# Nanobody variants against bacterial ribosomal protein uL22

The target was the bacterial large ribosomal subunit protein uL22: MAARAIARFVRLGPRKVGRVLDLIRGKGILEAYQILKFTRRRATKAVENVLKSAVANTRTPGDEPNLYIAETYVGGGPVLKRMRPRAMGRAAIYKRKTCHIYIVVESRKVSARR

The starting nanobody, numbered sequentially along its chain, was: EVQLVESGGGVVQPGGSLRLSCAASGFTGEILLEYWYRQAAGIERELIASINSTGRTLYVDSVKGRFTISRDNSENTMYLQMNSLRAEDTGLYYCAALIWDRSTGKFWEYWGQGTLVTVSS

Co-folded model of the target and the binder:
């Protein structure tokens, strides 16, 4: 059983998100959740939320110890332009990167028969 | 309803030991992941140790080698054995758990109210 979740237009740069995804790729979901709890980065909450959604999408409650993260990737999204006030009534334009976060989870079935 | 109850806190001298317990009740299902946090006065709460249902543990460097987290699945109880205690270990210790509750279908994180550990001479 495989399920996935996607978060689109996340207001975080894809490089920072990708670094968090690298920490959890291939791990069991319980271990991944522990790693995320010990990771103090802005992107961590977004990745955690996508992981939770992917797990819920399996629709197999109680199978969590057998679930693992089969795929992760991040795609670049649109760059948003923002205006921020500065002293003396001036404004500055900042670019805000966005991304799309993809996580696929699969059940690790014990199948030893030939 | 789900409850987590910490116990085992107290006053101990530097170099001493304490064993904290966290008993979980009020659900049908599994405790998937458990944590200990601590909070010293005036500081944000700090995650210090975790154990999952497969037995895998993680610790922050400041307690590694001194603290040991464990669990007793038959009693739905997690333990934190704290050895070689130091003054900087003083604080309020909270347990938290990620519980899948079959009766409600909820996959939520629950918290205890904390137990105080004081390390002083």
């Amino acid at each position: 059983m495989a399920a996935r979740a996607i978060a689109r237009f996340v207001r975080l740069g894809p490089r920072k998100v990708g670094r968090v995804l690298d920490l959890i790729r291939g791990k069991g979901i319980l271990e991944a959740y522990q790693i995320l709890k010990f990771t103090r980065r802005r992107a961590t909450k977004a990745v955690e939320n996508v992981l939770k959604s992917a797990v819920a999408n399996t629709r197999t409650p109680g199978d969590e110890p057998n679930l693992y993260i089969a795929e992760t990737y991040v795609g670049g999204g649109p760059v948003l332009k923002r205006m921020r006030p500065r002293a003396m009534g001036r404004a500055a334009i900042y670019k805000r990167k966005t991304c799309h976060i993809y996580i696929v989870v699969e059940s690790r079935k014990v199948s030893a028969r030939r | 309803e789900v409850q987590l109850v910490e116990s085992g806190g107290g006053v101990v001298q530097p170099g001493g030991s304490l064993r904290l317990s966290c008993a979980a009740s009020g659900f049908t299902g599994e405790i998937l992941l458990e944590y200990w946090y601590r909070q010293a006065a005036g500081i944000e709460r700090e995650l210090i140790a975790s154990i999952n249902s497969t037995g895998r543990t993680l610790y922050v460097d400041s307690v590694k080698g001194r603290f040991t987290i464990s669990r007793d699945n038959s009693e739905n109880t997690m333990y934190l054995q704290m050895n070689s205690l130091r003054a900087e270990d003083t604080g309020l210790y909270y347990c938290a758990a990620l519980i899948w509750d079959r009766s409600t279908g909820k996959f939520w994180e629950y918290w205890g109210q904390g137990t105080l550990v004081t390390v002083s001479s």

All structures and binding effects here were computed, not measured, and may be mistaken.

(1) With the starting nanobody as the reference, S50Y, N52L and R56H changed three CDR2 residues that hydrogen-bonded to target Q34. S50 also touched target F38, N52 touched target L30, and R56 formed a salt bridge with target E31. The variant scored far below the reference and could not be placed reliably on the target. Disrupting the hydrogen bonds around Q34 was a plausible cause.

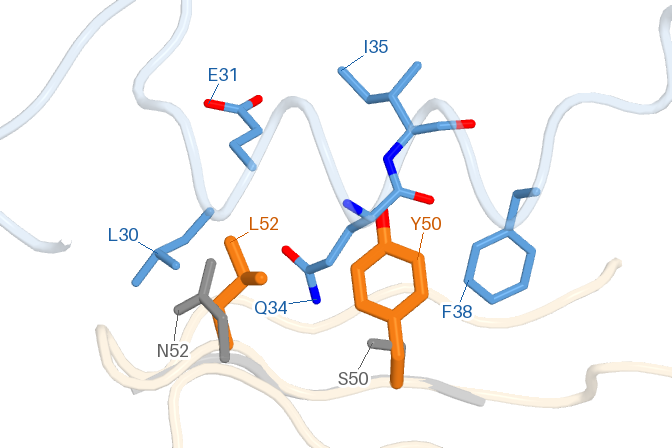
N52L and S50Y overlaid on the reference pose, with old side chains in gray, new ones in orange, and target L30, E31, Q34, I35 and F38 in blue. Only one of the repeated predictions is pictured each time, with dashes for its possible hydrogen bonds; the text follows the consensus of the predictions, so the two can differ.

(2) L32F, Y35V and N52Y altered the leucine lying against target L30 and E64, the tyrosine against target K37, and the asparagine bonded to target Q34. Predicted affinity decreased sharply, and no dependable binding arrangement emerged. The new rings may have crowded the surface near target L30, although the individual effects could not be separated.

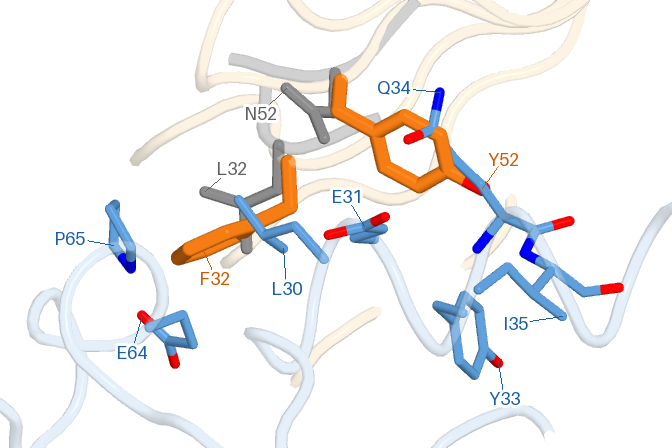
N52Y and L32F overlaid on the reference pose, near target L30, Q34 and E64.

(3) E30R, L33K and S50F came together. Binder E30 had grazed target P65, L33 had rested on target Y33 and Q34, and S50 had met target Q34 and F38. The calculation strongly disfavored this variant and left its placement uncertain. Burying a lysine charge, or exchanging a small hydrogen-bonding serine for a bulky ring, could have been costly.

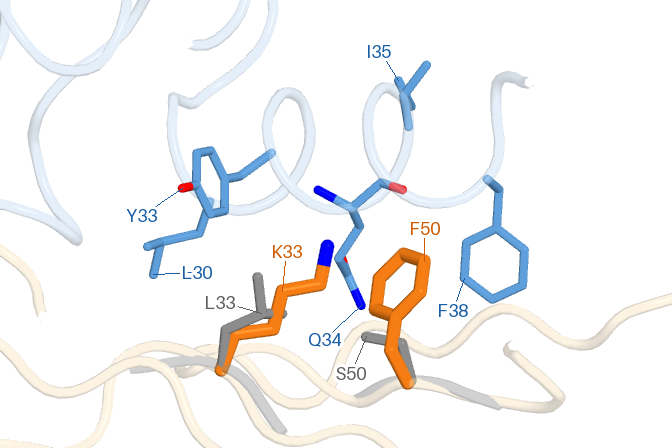
L33K and S50F overlaid on the reference pose, near target Y33, Q34 and F38.

(4) S50G and L58I changed two residues that touched target Q34 and F38, while F107L changed one in marginal contact with target E64. The result was a much poorer predicted binder with no trustworthy docking geometry. Glycine removed the serine hydroxyl and isoleucine branched closer to the backbone, so either might have spoiled the fit.

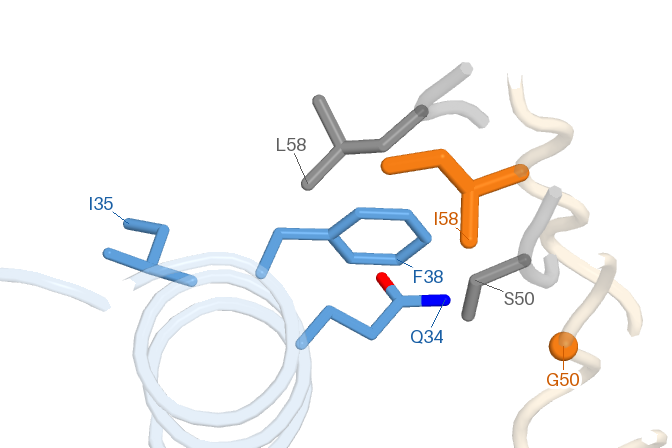
L58I and S50G beside target Q34, I35 and F38.

(5) L32D, N52F and L58R replaced residues that together covered target L30, Q34, F38 and E64. Predicted binding was far weaker, and the modelled complex was too uncertain to read. Two leucine contacts had been given charges, one of them an acid beside target E64, and position 52 had lost its amide. Any of these could have contributed.

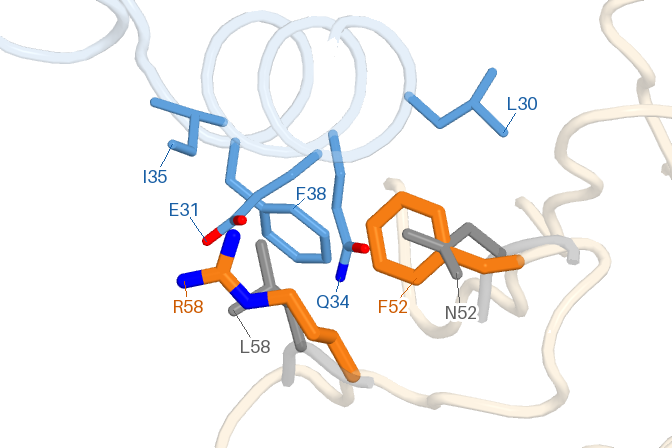
N52F and L58R beside target L30, Q34 and F38.

(6) Y35E was paired with R102K. The tyrosine had leaned on target K37, and the arginine had only brushed target P61 and G62. This variant scored far below the reference, without a reliable bound structure. The earlier contacts did not explain the result, since an acid near a lysine and an exchange of basic residues both looked chemically reasonable.

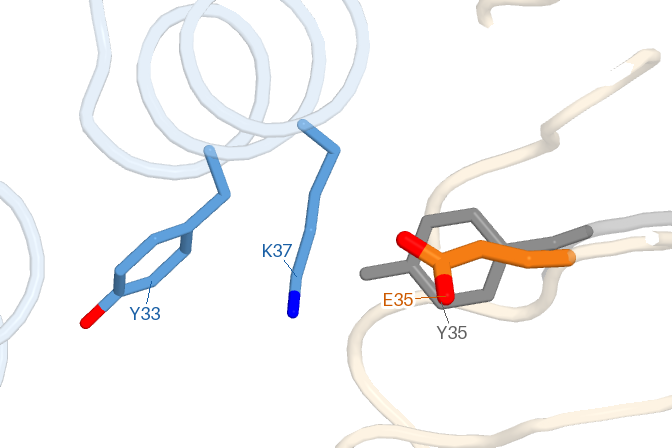
Y35E beside target Y33 and K37.

(7) E30S, Y35W and I99V changed a residue at the edge of target P65, the tyrosine against target K37, and a residue with no steady target contact. Predicted affinity increased, and the variant became the reference with all three mutations. Binder S30 hydrogen-bonded to target E64, while W35 kept the K37 contact. In CDR3, L98, W100 and R102 gained contacts with target K52, A56 and P61, respectively. Replacing an acid with a hydroxyl near E64 may have helped, as may the closer fit of CDR3.

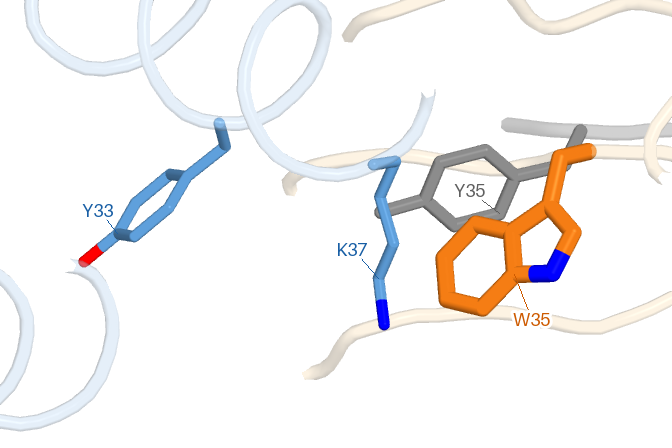
Y35W beside target Y33 and K37.

(8) L32Y, R56Y and W108E were tried together. Binder L32 had touched target L30 and E64, R56 had paired with target E31, and W108 had no lasting target contact. The variant was a poorer predicted binder than the reference. Y32 added a hydrogen bond to E64, but Y56 lay against E31 without a salt bridge, and binder L98 and R102 lost their contacts with target K52 and P61. These losses probably outweighed the added bond.

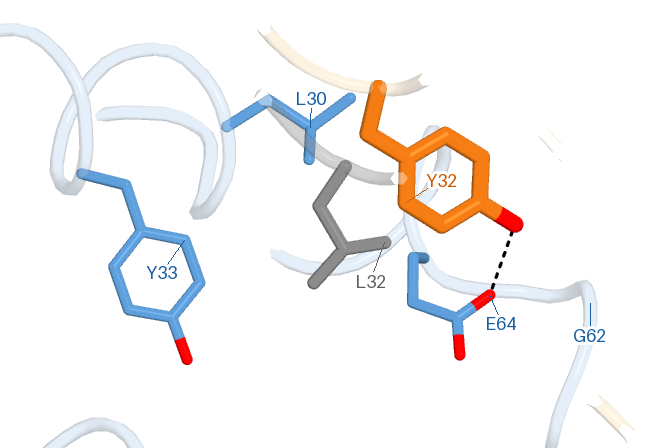
L32Y beside target L30, Y33, G62 and E64.

(9) S30T and L32Y altered the serine bonded to target E64 and the leucine touching target L30 and E64. Predicted binding was weaker. Binder Y32 again hydrogen-bonded to E64 and also reached target Y33, but T30 made no steady contact. The tyrosine may simply have taken over the serine's partner, and its extra contacts brought no net gain.

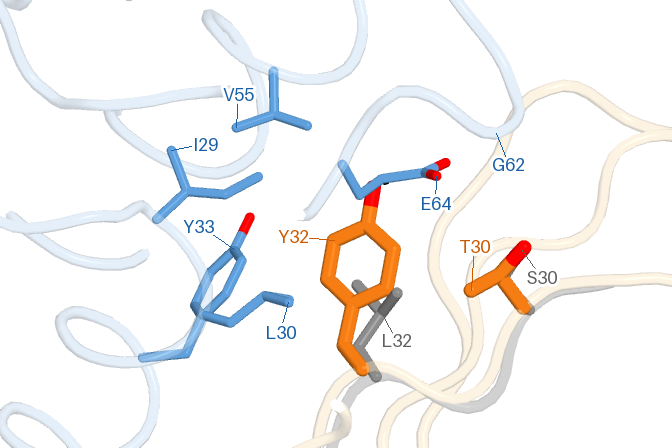
L32Y and S30T beside target L30, Y33 and E64.

(10) W35E and R56D put acids in place of the tryptophan against target K37 and the arginine paired with target E31. The variant scored about level with the reference, which was retained. Binder E35 formed a salt bridge with K37, and binder E109 no longer sat close to the like charge of target E48. D56 kept the backbone hydrogen bond with target Q34 but lost E31. A gain at one site plausibly cancelled a loss at the other.

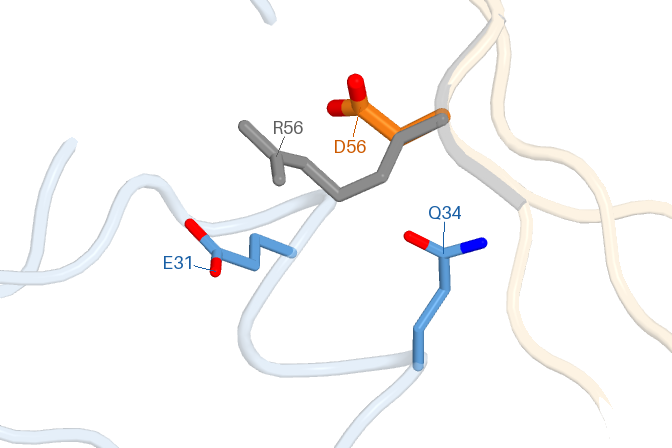
R56D beside target E31 and Q34.

(11) S50E and R102G replaced the serine at target Q34 and F38 and the arginine resting on target P61. Predicted affinity decreased greatly, and the nanobody found no well-defined position. Glutamate may have been too large, or too costly to bury beside F38, while glycine could have loosened CDR3.

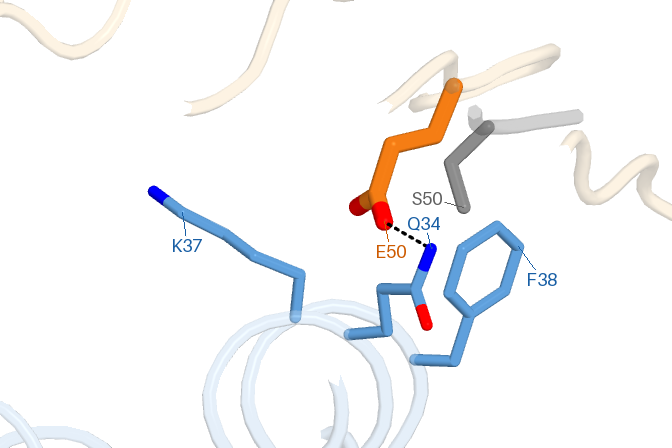
S50E beside target Q34, K37 and F38.

(12) S30H, L33Y and W100M were combined. Binder S30 had bonded to target E64, L33 had touched target Y33 and Q34, and W100 had spread across target V55, A56, T60, P61 and E64. The calculation disfavored the variant. The new tyrosine additionally reached target K37, but H30 had no steady partner, M100 kept only E64, and binder L98 lost target Y33. Giving up the tryptophan's broad contact with nothing in its place was a likely cost.

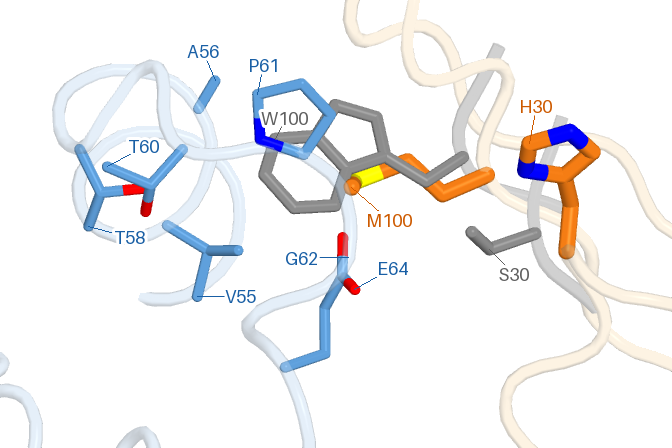
W100M and S30H beside target V55, A56, T60, P61 and E64.

(13) W35D and W100R exchanged two tryptophans for charged residues, one against target K37 and the other on the target patch around V55, P61 and E64. This variant scored above the reference and replaced it. Binder D35 formed a salt bridge with K37, while R100 formed one with E64 and hydrogen-bonded to the V55 backbone. Binder L33 also reached K37, and the close approach of binder E109 to target E48 disappeared, although binder L98 and R102 lost target K52 and P61. Complementary charges probably suited these sites better than aromatic surface did, but neither mutation was tested alone.

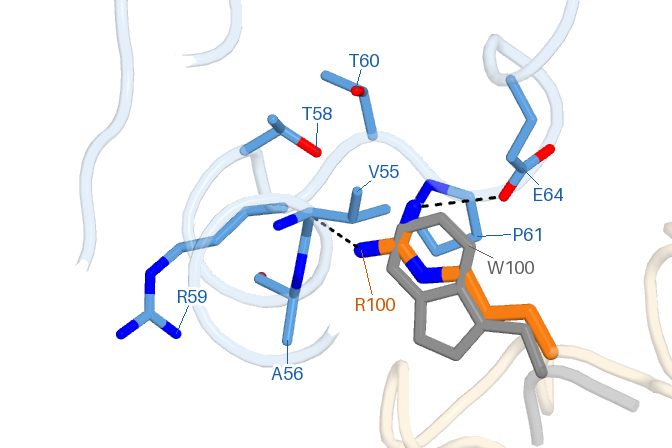
W100R beside target V55, T58, P61 and E64.

(14) N52R and L98V changed the asparagine at target L30 and Q34 and the leucine on target Y33. Predicted affinity decreased. Binder R52 kept the Q34 hydrogen bond and formed a salt bridge with target E31, but binder R56 lost its own bridge to that residue. V98 still touched Y33, while binder D35 fitted less closely against target K37. The new arginine seemed to displace an existing charge pair instead of adding one.

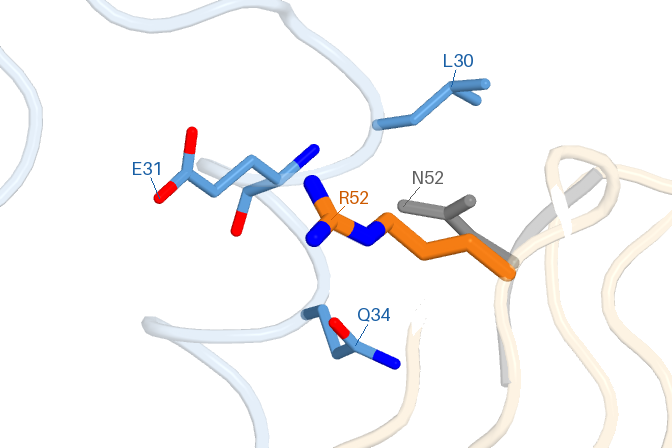
N52R beside target L30, E31 and Q34.

(15) D35E, L58Y and R100Q altered the partner of target K37, the leucine on target Q34 and F38, and the arginine holding target V55 and E64. The variant was a poorer predicted binder. Binder E35 preserved the K37 salt bridge, and Y58 added a hydrogen bond to target E31 and contact with target I35. Q100, however, only skimmed the target, so the loss of the arginine's salt bridge and hydrogen bond was the likeliest explanation.

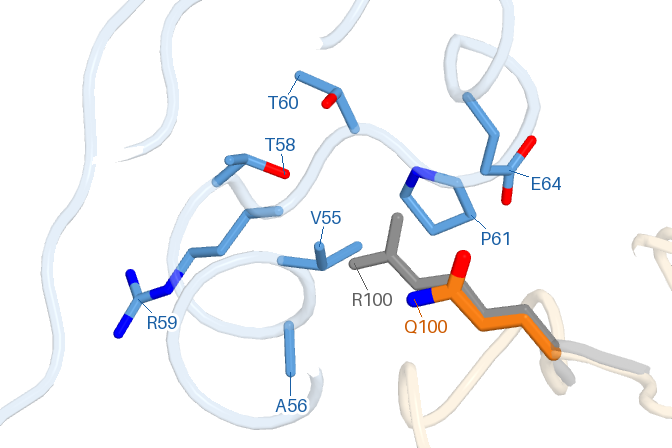
R100Q beside target V55, A56, P61 and E64.

(16) S50R and R56E replaced the serine next to target Q34 and F38 and the arginine paired with target E31. The calculation heavily disfavored the pair and gave no credible complex. Arginine probably needed more room than position 50 offered, and glutamate at position 56 would have faced another negative charge.

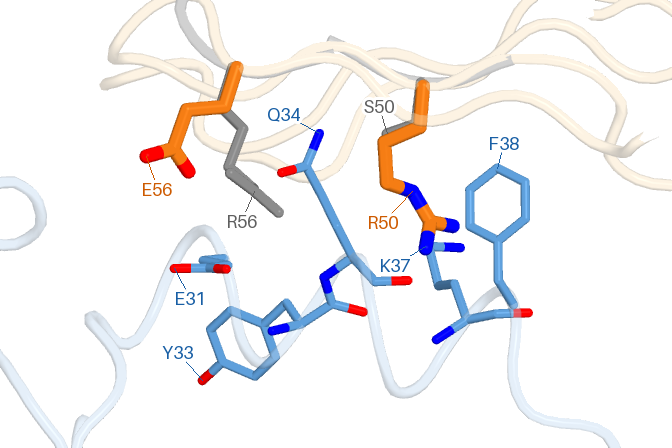
S50R and R56E overlaid on the reference pose, near target E31, Q34 and F38.

(17) D35E lengthened the acid paired with target K37, and F107Q replaced a ring that lay against target Y33, K52 and V55. Predicted binding was stronger, and both mutations passed into the reference. Binder E35 kept the salt bridge and close fit with K37. Q107 still touched K52 and V55 and added hydrogen bonds to Y33 and the K52 backbone, although binder R100 lost contact with target P61. The new bonds offered the simplest explanation, but the longer acid may also have contributed.

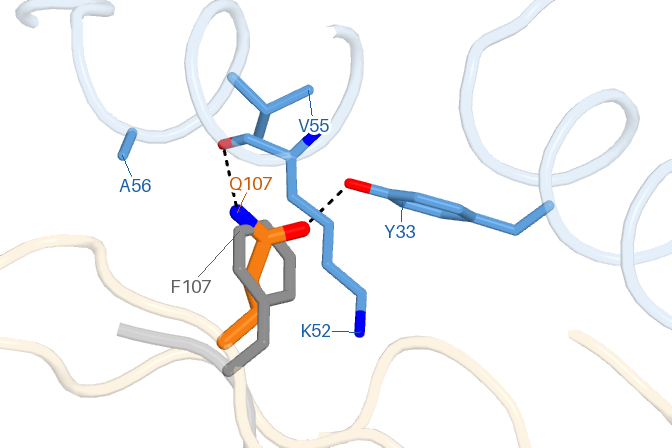
F107Q beside target Y33, K52, V55 and A56.

(18) L33T, N52Y and T54L were introduced together. Binder L33 had touched target Y33, Q34 and K37, N52 had met target L30 and Q34, and T54 had rested on target P65. The variant scored far below the reference, with its orientation unresolved. Shortening the leucine or forcing a ring into the asparagine's place could have disturbed the fit around Q34.

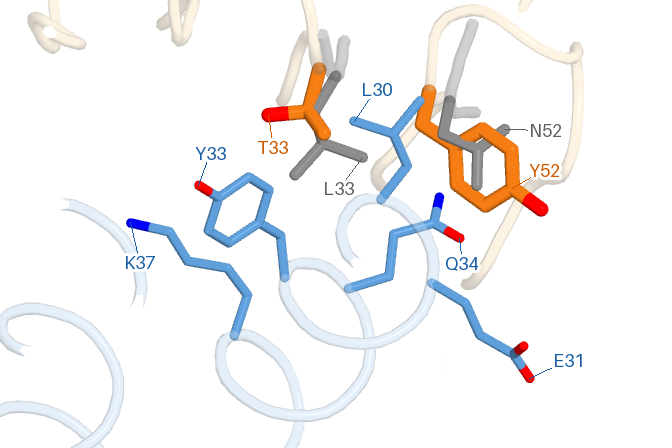
N52Y and L33T beside target L30, Y33, Q34 and K37.

The best design overall was variant 17, a far better predicted binder than the start, from which it differed by E30S, Y35E, I99V, W100R and F107Q. Its sequence was: EVQLVESGGGVVQPGGSLRLSCAASGFTGSILLEEWYRQAAGIERELIASINSTGRTLYVDSVKGRFTISRDNSENTMYLQMNSLRAEDTGLYYCAALVRDRSTGKQWEYWGQGTLVTVSS

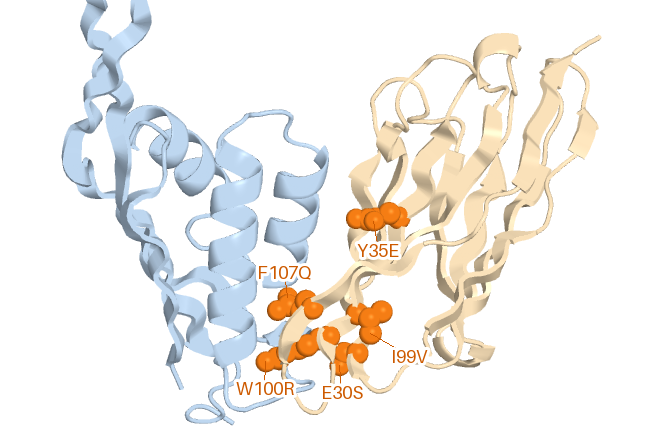
The final complex, with the target in pale blue, the nanobody in pale orange, and side chains that differ from the start as orange spheres.

The predictions favored a binder that covered the target helix from L30 to F38 with leucines and compact polar residues. Binder L32, L33, L58, L98 and framework L47 supplied the nonpolar contact, while S50 and N52 hydrogen-bonded to target Q34. Around this core, the calculation favored complementary charges: acids at binder positions 35 and 109 for target K37, arginine at 56 for target E31, and arginine at 100 for target E64. The best design also had a small serine at 30 and a glutamine at 107 that bonded to target Y33 and the K52 backbone.

The predictions argued against replacing binder S50 or N52, particularly with bulky residues, and against putting rings or charges in place of binder L32, L33 or L58. Variants with methionine or glutamine at 100 were also disfavored, as were those whose new bond merely took over a neighbor's partner. Because every variant carried several mutations, these preferences were inferred from combinations and remained uncertain for any single position.